# Tuning an antibody Fv against an HPt domain

The surface this antibody covers on the HPt domain-containing protein of Desulfotalea psychrophila is largely helical, with hydrophobic side chains bordered by basic ones, and extends onto an N-terminal loop. All structures are modelled, and every binding outcome is a prediction from them, not a measurement.

Target sequence: MWWIGDIYYILKGDTMCEEVSRTCIKKHLLEQFGLEEAQIDALIPRFCTAMIQNQQELDTAIASAVMADIARAAHKIKGALLNLGLQGAGDCALTIEQAAKQESVSFDFSGVSGKLAEILRPLQQ

Starting Fv: VH: QVQLQESGPGLVKPSETLSLTCAVSGYSISSFETLGWIRQPPGKGLEWIGSIIFLRNPYYNPSLKSRVTISVDTSKNQFSLKLSSVTAADTAVYYCAGREFFSSGDWNWGQGTLVTVSS VL: QSVLTQPPSVSAAPGQKVTISCSGSSSNILLEYVSWYQQLPGTAPKKLIYDNDMRYSGIPDRFSGSKSGTSATLGITGLQTGDEADYYCGTVDSNGNWVFGGGTKLEIK

Computed backbone of the complex, before any changes:
Amino acid sequence: MWWIGDIYYILKGDTMCEEVSRTCIKKHLLEQFGLEEAQIDALIPRFCTAMIQNQQELDTAIASAVMADIARAAHKIKGALLNLGLQGAGDCALTIEQAAKQESVSFDFSGVSGKLAEILRPLQQ
Amino acid sequence: QVQLQESGPGLVKPSETLSLTCAVSGYSISSFETLGWIRQPPGKGLEWIGSIIFLRNPYYNPSLKSRVTISVDTSKNQFSLKLSSVTAADTAVYYCAGREFFSSGDWNWGQGTLVTVSS
Amino acid sequence: QSVLTQPPSVSAAPGQKVTISCSGSSSNILLEYVSWYQQLPGTAPKKLIYDNDMRYSGIPDRFSGSKSGTSATLGITGLQTGDEADYYCGTVDSNGNWVFGGGTKLEIK
Repeated sequence: MWWIGDIYYILKGDTMCEEVSRTCIKKHLLEQFGLEEAQIDALIPRFCTAMIQNQQELDTAIASAVMADIARAAHKIKGALLNLGLQGAGDCALTIEQAAKQESVSFDFSGVSGKLAEILRPLQQ
Repeated sequence: QVQLQESGPGLVKPSETLSLTCAVSGYSISSFETLGWIRQPPGKGLEWIGSIIFLRNPYYNPSLKSRVTISVDTSKNQFSLKLSSVTAADTAVYYCAGREFFSSGDWNWGQGTLVTVSS
Repeated sequence: QSVLTQPPSVSAAPGQKVTISCSGSSSNILLEYVSWYQQLPGTAPKKLIYDNDMRYSGIPDRFSGSKSGTSATLGITGLQTGDEADYYCGTVDSNGNWVFGGGTKLEIK
């Protein structure tokens, strides 16, 4: 059973993982996308590699202080996290995206990006 | 960097089968959520032909009346379009496109290839 | 006949602003992400906006996208003669079908 576009993110909120774990991600991918275990096993290492790069892109955008770049980087991270069922981490990325779109100069982009990285650390080990 | 590139004959005779291949480079085709084909007849708008989701679930434009087959060859990192029983109305620029699972809504499009249906 | 409705054309002077509408329904735009494409004469479509309001890298901020209900809007400010093009909206409906607008020709007068 497959959904395309942003309706997919709305419906996924009912089945999201509360914890950041490979086991929960695997269960989410099977239940929401009907992926075979071999497909899931191939996807998770690629997510971990992509996440390292995505975090670097976000940090670079924050250092440049270009709000459009921050919003774009945070949006990319949010989408990937929600596809993996990681609601809490996805919501963290959403706060960064929203603050950048509102051009909030008082928002602690570096601090919140660091919290996101900490939330995701268990997947990197 | 993901790149998609269409290939195939630029000229197809009426009643024959149009056959195109899209080569994917930079990433494994297995990491794509959606792969699809779009066309644009000269001077007209964009028309979706069909797509395949997670390499398994094909969806086709109802107006093409099941003349369409999309298939994937993971060993060659390619996917293809076959459109049977073509007429002059099938003359168009044909694009392949794909969306990776871990990319937000960023669609990667090929450069397009013109296919002319003429005697 | 396009599933998404766009005006056939809009026009404005250099330096001015235009908006281009894209009307859909509850089966597409209401719950689905909208994309916008620019097609300069004789060229392939260029990606402008994805996910309703996200600019692709390299797209200037005078291009903006928004969505409200079953309609989406592309805004272009500071119009330049190089903006003269056809503009298409697109989305994926609830059945997985890709649907496009018929296109809007922007003329810079």

Binder residues are marked HC (heavy chain) or LC (light chain); unmarked residues are the target's. Numbering is sequential along each chain. Each variant is compared with the parent sequence, the best design so far.

## HC F54Y and LC L31Y

Binding-wise, this variant is predicted to be impaired. In CDR-H2, HC Phe54 lies against Trp2, Phe33 and Leu35; the more polar tyrosine keeps only Leu35. In CDR-L1, tyrosine forfeits the packing and backbone hydrogen bond that LC Leu31 makes with Ile7. Either loss could be responsible.

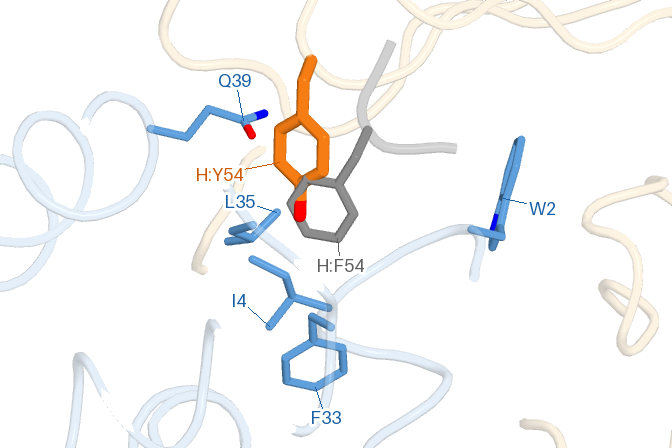
HC F54Y near Trp2, Phe33 and Leu35, with the old side chain gray, the new one orange and target residues blue. The close-ups each come from a single predicted structure, whose polar contacts are dashed; the discussion ignores those that don't recur across predictions.

## HC F101Y and LC L31M

In this model, these swaps leave the binder no better or worse at binding. In CDR-H3, HC Tyr101 trades contacts with Leu29, Phe33 and Asn83 for Leu43 and Phe47. LC Met31 still touches Ile7, while its backbone bond moves to Asp6. The exchanges may roughly cancel, and the parent sequence stays.

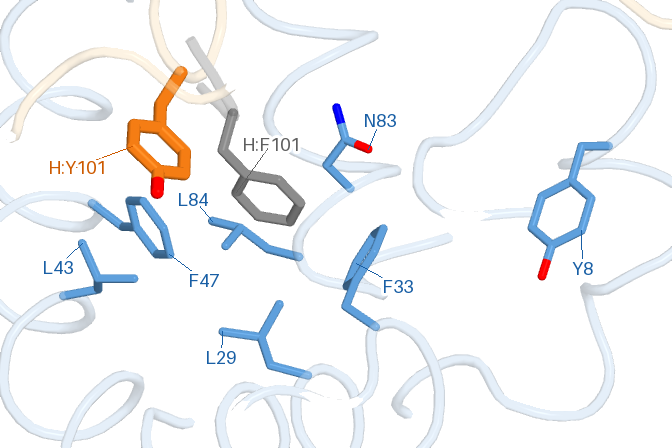
HC F101Y among Leu29, Phe33, Leu43 and Phe47.

## HC F102Y and LC Y33I/Y56R

This combination likely leaves complex formation unaffected and is not kept. CDR-H3's HC Phe102 rests on Leu43, Phe47 and Leu84; in a shifted pose, tyrosine meets Arg46, Phe47 and Ala50 and bonds to the Phe47 backbone. HC Phe101 loses contacts, perhaps offsetting that bond. LC position 33 (CDR-L1) slides from Gly5 and Asp6 to Asp6 and Ile7, while LC position 56 (CDR-L2) stays peripheral.

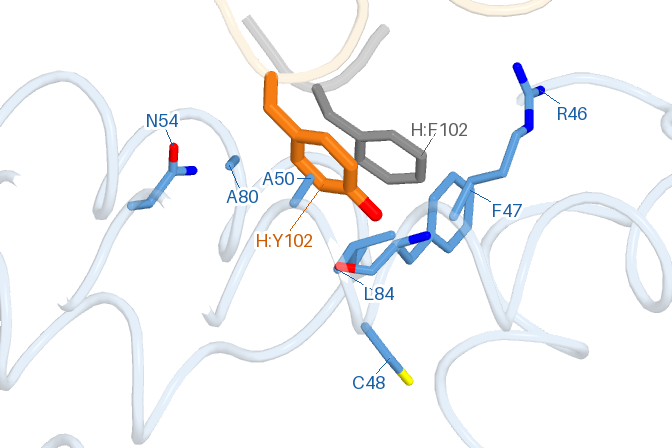
HC F102Y beside Arg46, Phe47 and Ala50.

## HC F101M and LC D53N

With these swaps present, predicted binding appears diminished. The pose moves, and HC Met101 exchanges the ring's contacts for Leu43 alone. In CDR-L2, neutral LC Asn53 cannot keep the aspartate's salt bridge to Lys101, another plausible cost.

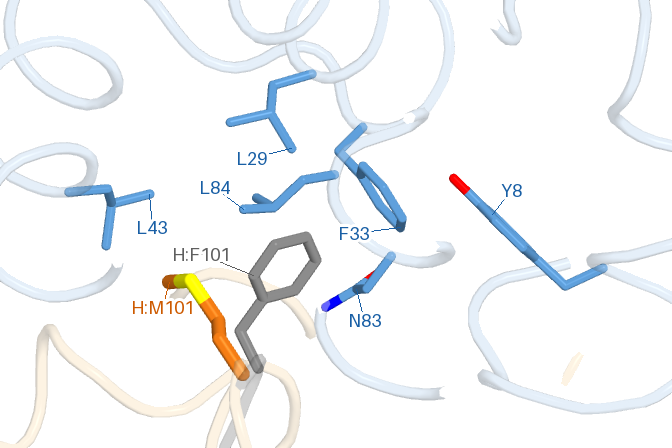
HC F101M near Leu29, Phe33 and Leu43.

## LC Y50T/S57E

With this pair in place, the binder is expected to underperform the parent sequence. Framework LC Tyr50 only brushes Arg72 and His75, and threonine loses touch; LC position 57 (CDR-L2) grazes Arg72 either way. The damage may be indirect, since the pose shifts and LC Lys67 loses its salt bridge to Asp6.

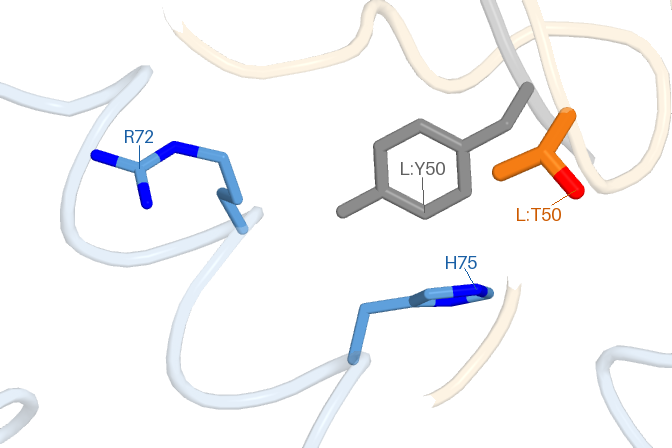
LC Y50T near Arg72 and His75.

## HC F54V/F101I

Incorporating these swaps is predicted to reduce affinity. HC Val54 holds Phe33 and Leu35 but loses Trp2. HC Ile101 keeps the backbone bond to Asn83 but trades its other packing for Leu43. Smaller, beta-branched side chains may cover this patch less well.

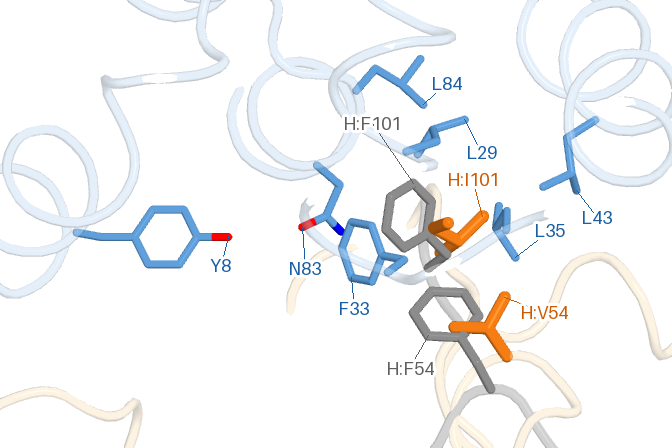
HC F101I and F54V around Leu29, Phe33, Leu35 and Leu43.

## HC F54H/N57E/F102W

For binding, the prediction is an impaired variant. The swaps put a polar ring at HC position 54, a charge at CDR-H2's HC position 57 near Trp2, and more bulk at HC position 102. No reliable pose emerges, so contacts cannot identify the cause.

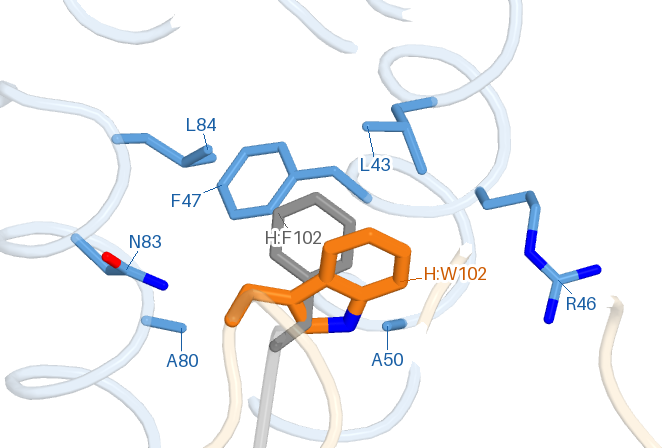
HC F102W with Leu43, Phe47 and Leu84.

## HC Y27P/F101W and LC S57Y

In the model, this set leaves binding about where it was, so it is dropped. HC Trp101 leaves the parent's contacts for Leu35, Leu43 and Phe47, while HC Phe102 loses Leu43 and Leu84, suggesting that the rings compete for space. HC Pro27 (CDR-H1) gives up a faint touch on Arg46, and LC Tyr57 still only skims Arg72.

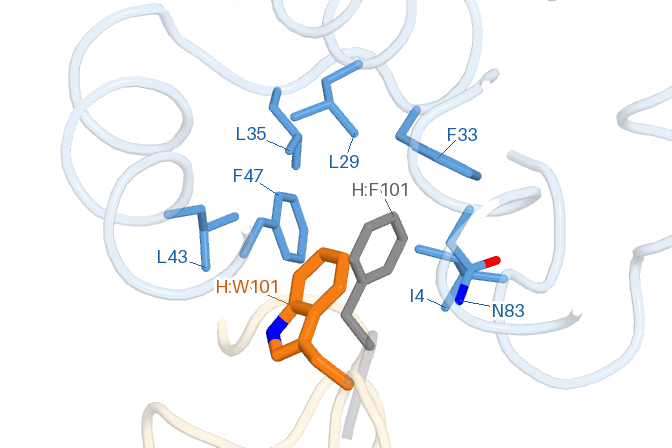
HC F101W among Leu35, Leu43 and Phe47.

## HC S30E/S103G

This pair likely favors complex formation. Neither serine has a steady target contact. In CDR-H1, HC Glu30 now forms a salt bridge with Arg46, whereas CDR-H3's HC Gly103 merely brushes Lys76. The charge pair is the likelier explanation, though it is not isolated. Both swaps enter the parent sequence.

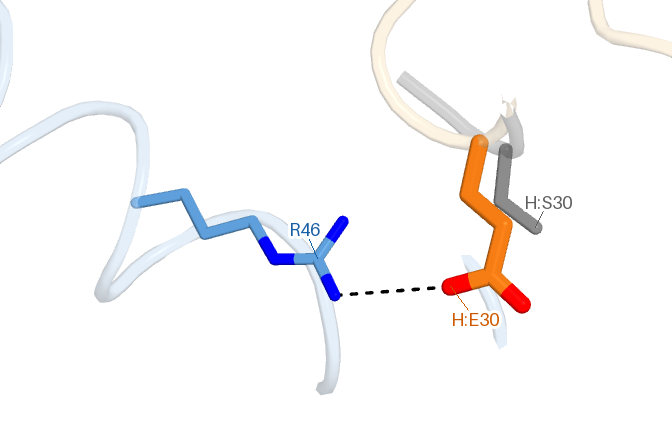
HC S30E beside Arg46.

## HC S31D and LC Y56P

In the presence of these swaps, modelled binding appears enhanced. HC Ser31 (CDR-H1), by now only grazing Arg46, becomes an aspartate that forms a salt bridge with it. LC Pro56 stays as marginal to Arg72 as the tyrosine. Charge complementarity again seems the best explanation, and both swaps carry forward.

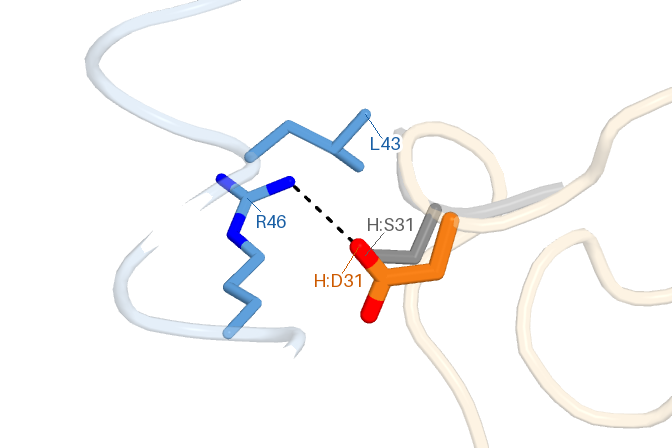
HC S31D near Leu43 and Arg46.

## LC E32K/D51G

Carrying these swaps, the binder appears in the model to fall short of the parent sequence. LC Glu32 (CDR-L1) touches Ile4 and bonds to the Gly5 backbone; LC Asp51 (CDR-L2) lies against His75 and hydrogen-bonds to it. Neither replacement keeps a steady contact, so either loss may contribute.

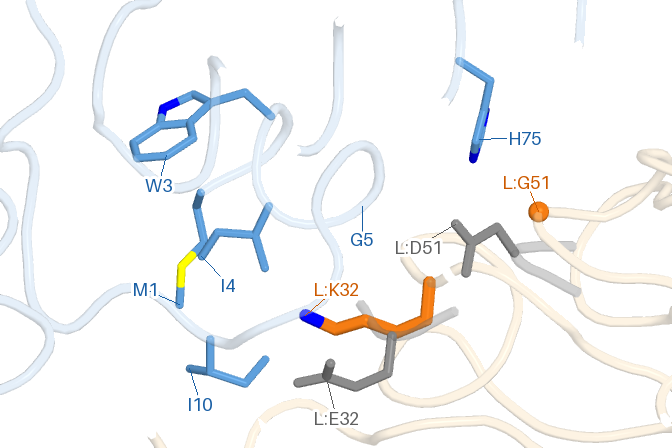
LC E32K and D51G near Ile4, Gly5 and His75.

## HC F101L/G105E/D106G

Incorporating these CDR-H3 swaps is predicted to boost affinity substantially. HC Leu101 releases Leu29, Phe33 and Leu43 but keeps Asn83, including the backbone bond, and Leu84. HC Glu105 reaches Arg72, which glycine did not, and HC position 106 stays off the target. Hydrogen bonds also appear from HC Asn57 to the Phe33 backbone and from the HC Phe102 backbone to Asn54. The loop may seat better as a whole, but no single swap can be credited. All three join the parent sequence.

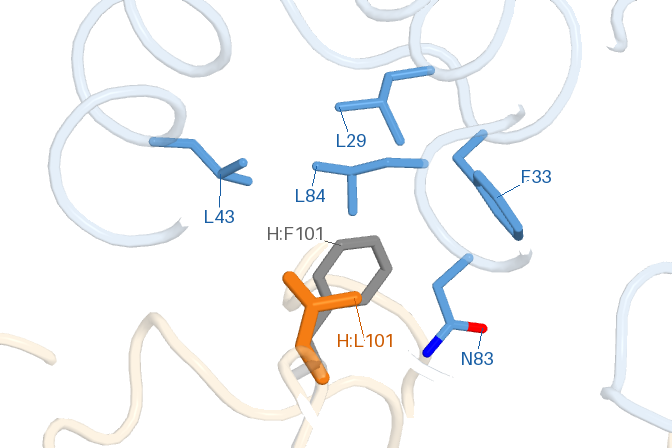
HC F101L with Phe33, Asn83 and Leu84.

## HC S104V and LC D51L

Binding-wise, this variant is predicted to be severely impaired. HC Ser104 (CDR-H3) only skims Lys76, while leucine at LC position 51 cannot supply the side-chain hydrogen bond to His75. That is a plausible cost, but the pose is too uncertain to confirm it.

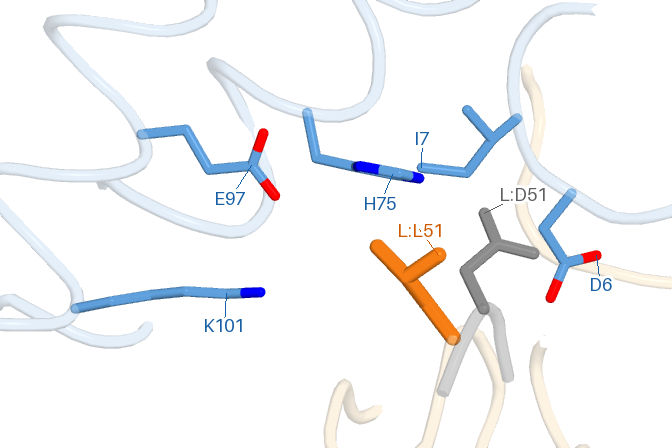
LC D51L near Asp6 and His75.

## HC T34I/R56Y/L101R

In this model, the binder becomes much worse at binding. HC Thr34 (CDR-H1) is marginal to Trp3, but HC Arg56 (CDR-H2) bonds to the Gly34 backbone and touches Leu35. HC Arg101 would bring a charge beside hydrophobic Leu84. With no trustworthy pose, the cause stays open.

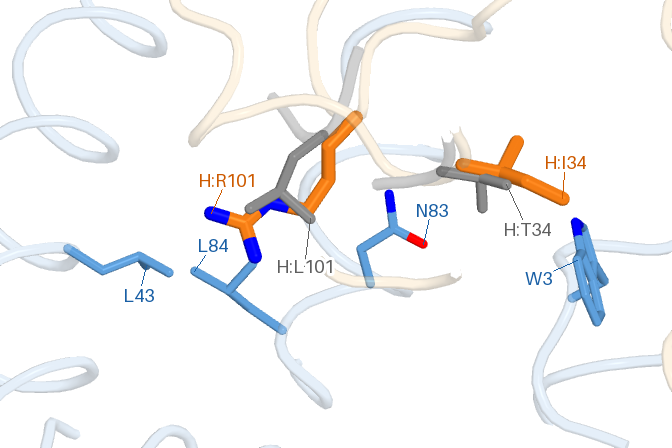
HC L101R and T34I, laid onto the parent's pose, near Trp3, Asn83 and Leu84.

## LC E32L/Y50R

These swaps likely disfavor complex formation. LC Leu32 turns a glancing contact with Trp3 into packing, and LC Arg50 only brushes His75. However, the pose shifts, and CDR-H3 loses contacts with Leu84, Asn54 and Arg72, which may outweigh the gains.

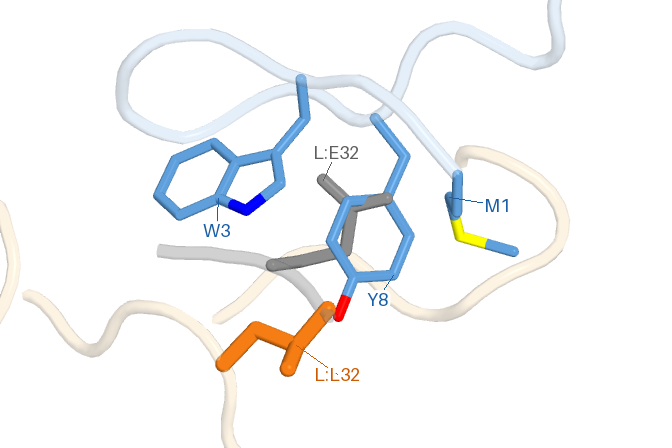
LC E32L beside Met1 and Trp3.

## HC E33N/N57D and LC Y33V

With these swaps present, predicted binding appears unaffected, and the parent sequence stands. HC position 33 (CDR-H1) remains marginal to Asn83. In a shifted pose, HC Asp57 loses the bond to Phe33, and LC Val33 only grazes Ile4 and Gly5, which tyrosine covered. The contacts do not explain why this costs so little.

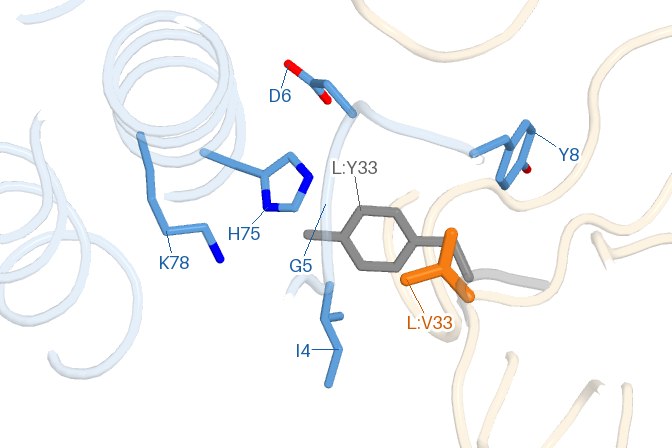
LC Y33V near Ile4, Gly5 and Asp6.

## HC G103S and LC E32G

With this pair in place, the binder is expected to match the parent sequence, which is retained. HC Ser103 stays on the fringe of Lys76, while LC Gly32 trades faint contacts with Met1 and Trp3 for a backbone bond to Tyr9. The pose shifts, with gains and losses that may balance. Serine's tolerance here hints that the earlier S103G mattered little.

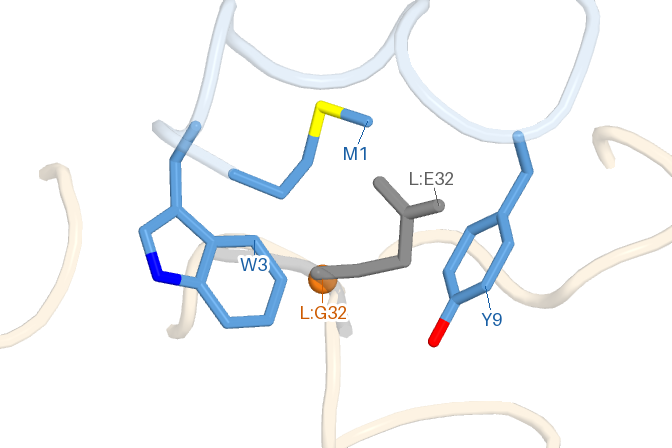
LC E32G near Met1, Trp3 and Tyr9.

## The final design and what the target wants

The best design carries HC S30E/S31D/F101L/S103G/G105E/D106G and LC Y56P. It has a confidently modelled interface and is predicted to bind far better than the start.

Final Fv: VH: QVQLQESGPGLVKPSETLSLTCAVSGYSIEDFETLGWIRQPPGKGLEWIGSIIFLRNPYYNPSLKSRVTISVDTSKNQFSLKLSSVTAADTAVYYCAGRELFGSEGWNWGQGTLVTVSS VL: QSVLTQPPSVSAAPGQKVTISCSGSSSNILLEYVSWYQQLPGTAPKKLIYDNDMRPSGIPDRFSGSKSGTSATLGITGLQTGDEADYYCGTVDSNGNWVFGGGTKLEIK

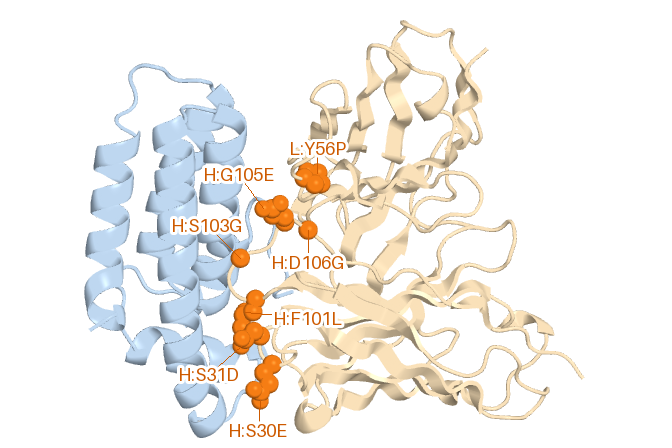
The whole final complex, with the target pale blue, the binder pale orange and side chains that differ from the start as orange spheres.

The predictions favor a hydrophobic core: HC Phe54 against Leu29, Phe33 and Leu35, HC Leu101 on Asn83 and Leu84, and HC Phe102 on Leu43, Phe47 and Ala50. Variants with aromatic alternatives at HC position 101 break even, and leucine's advantage appears only alongside G105E/D106G.

Around that core, they favor acids facing basic residues: an acidic CDR-H1 toward Arg46, with HC Asp31 holding the final salt bridge, HC Glu105 by Arg72, and LC Asp53 at Lys101. LC Asp51 suits His75, while LC Leu31 and LC Lys67 hold the N-terminal region at Ile7 and Asp6.

The predictions argue against replacing HC Phe54, LC Tyr50 or LC Asp51, neutralizing LC Asp53, or putting a charge at HC position 101. Each was tried only with other swaps, so these cautions remain inferences.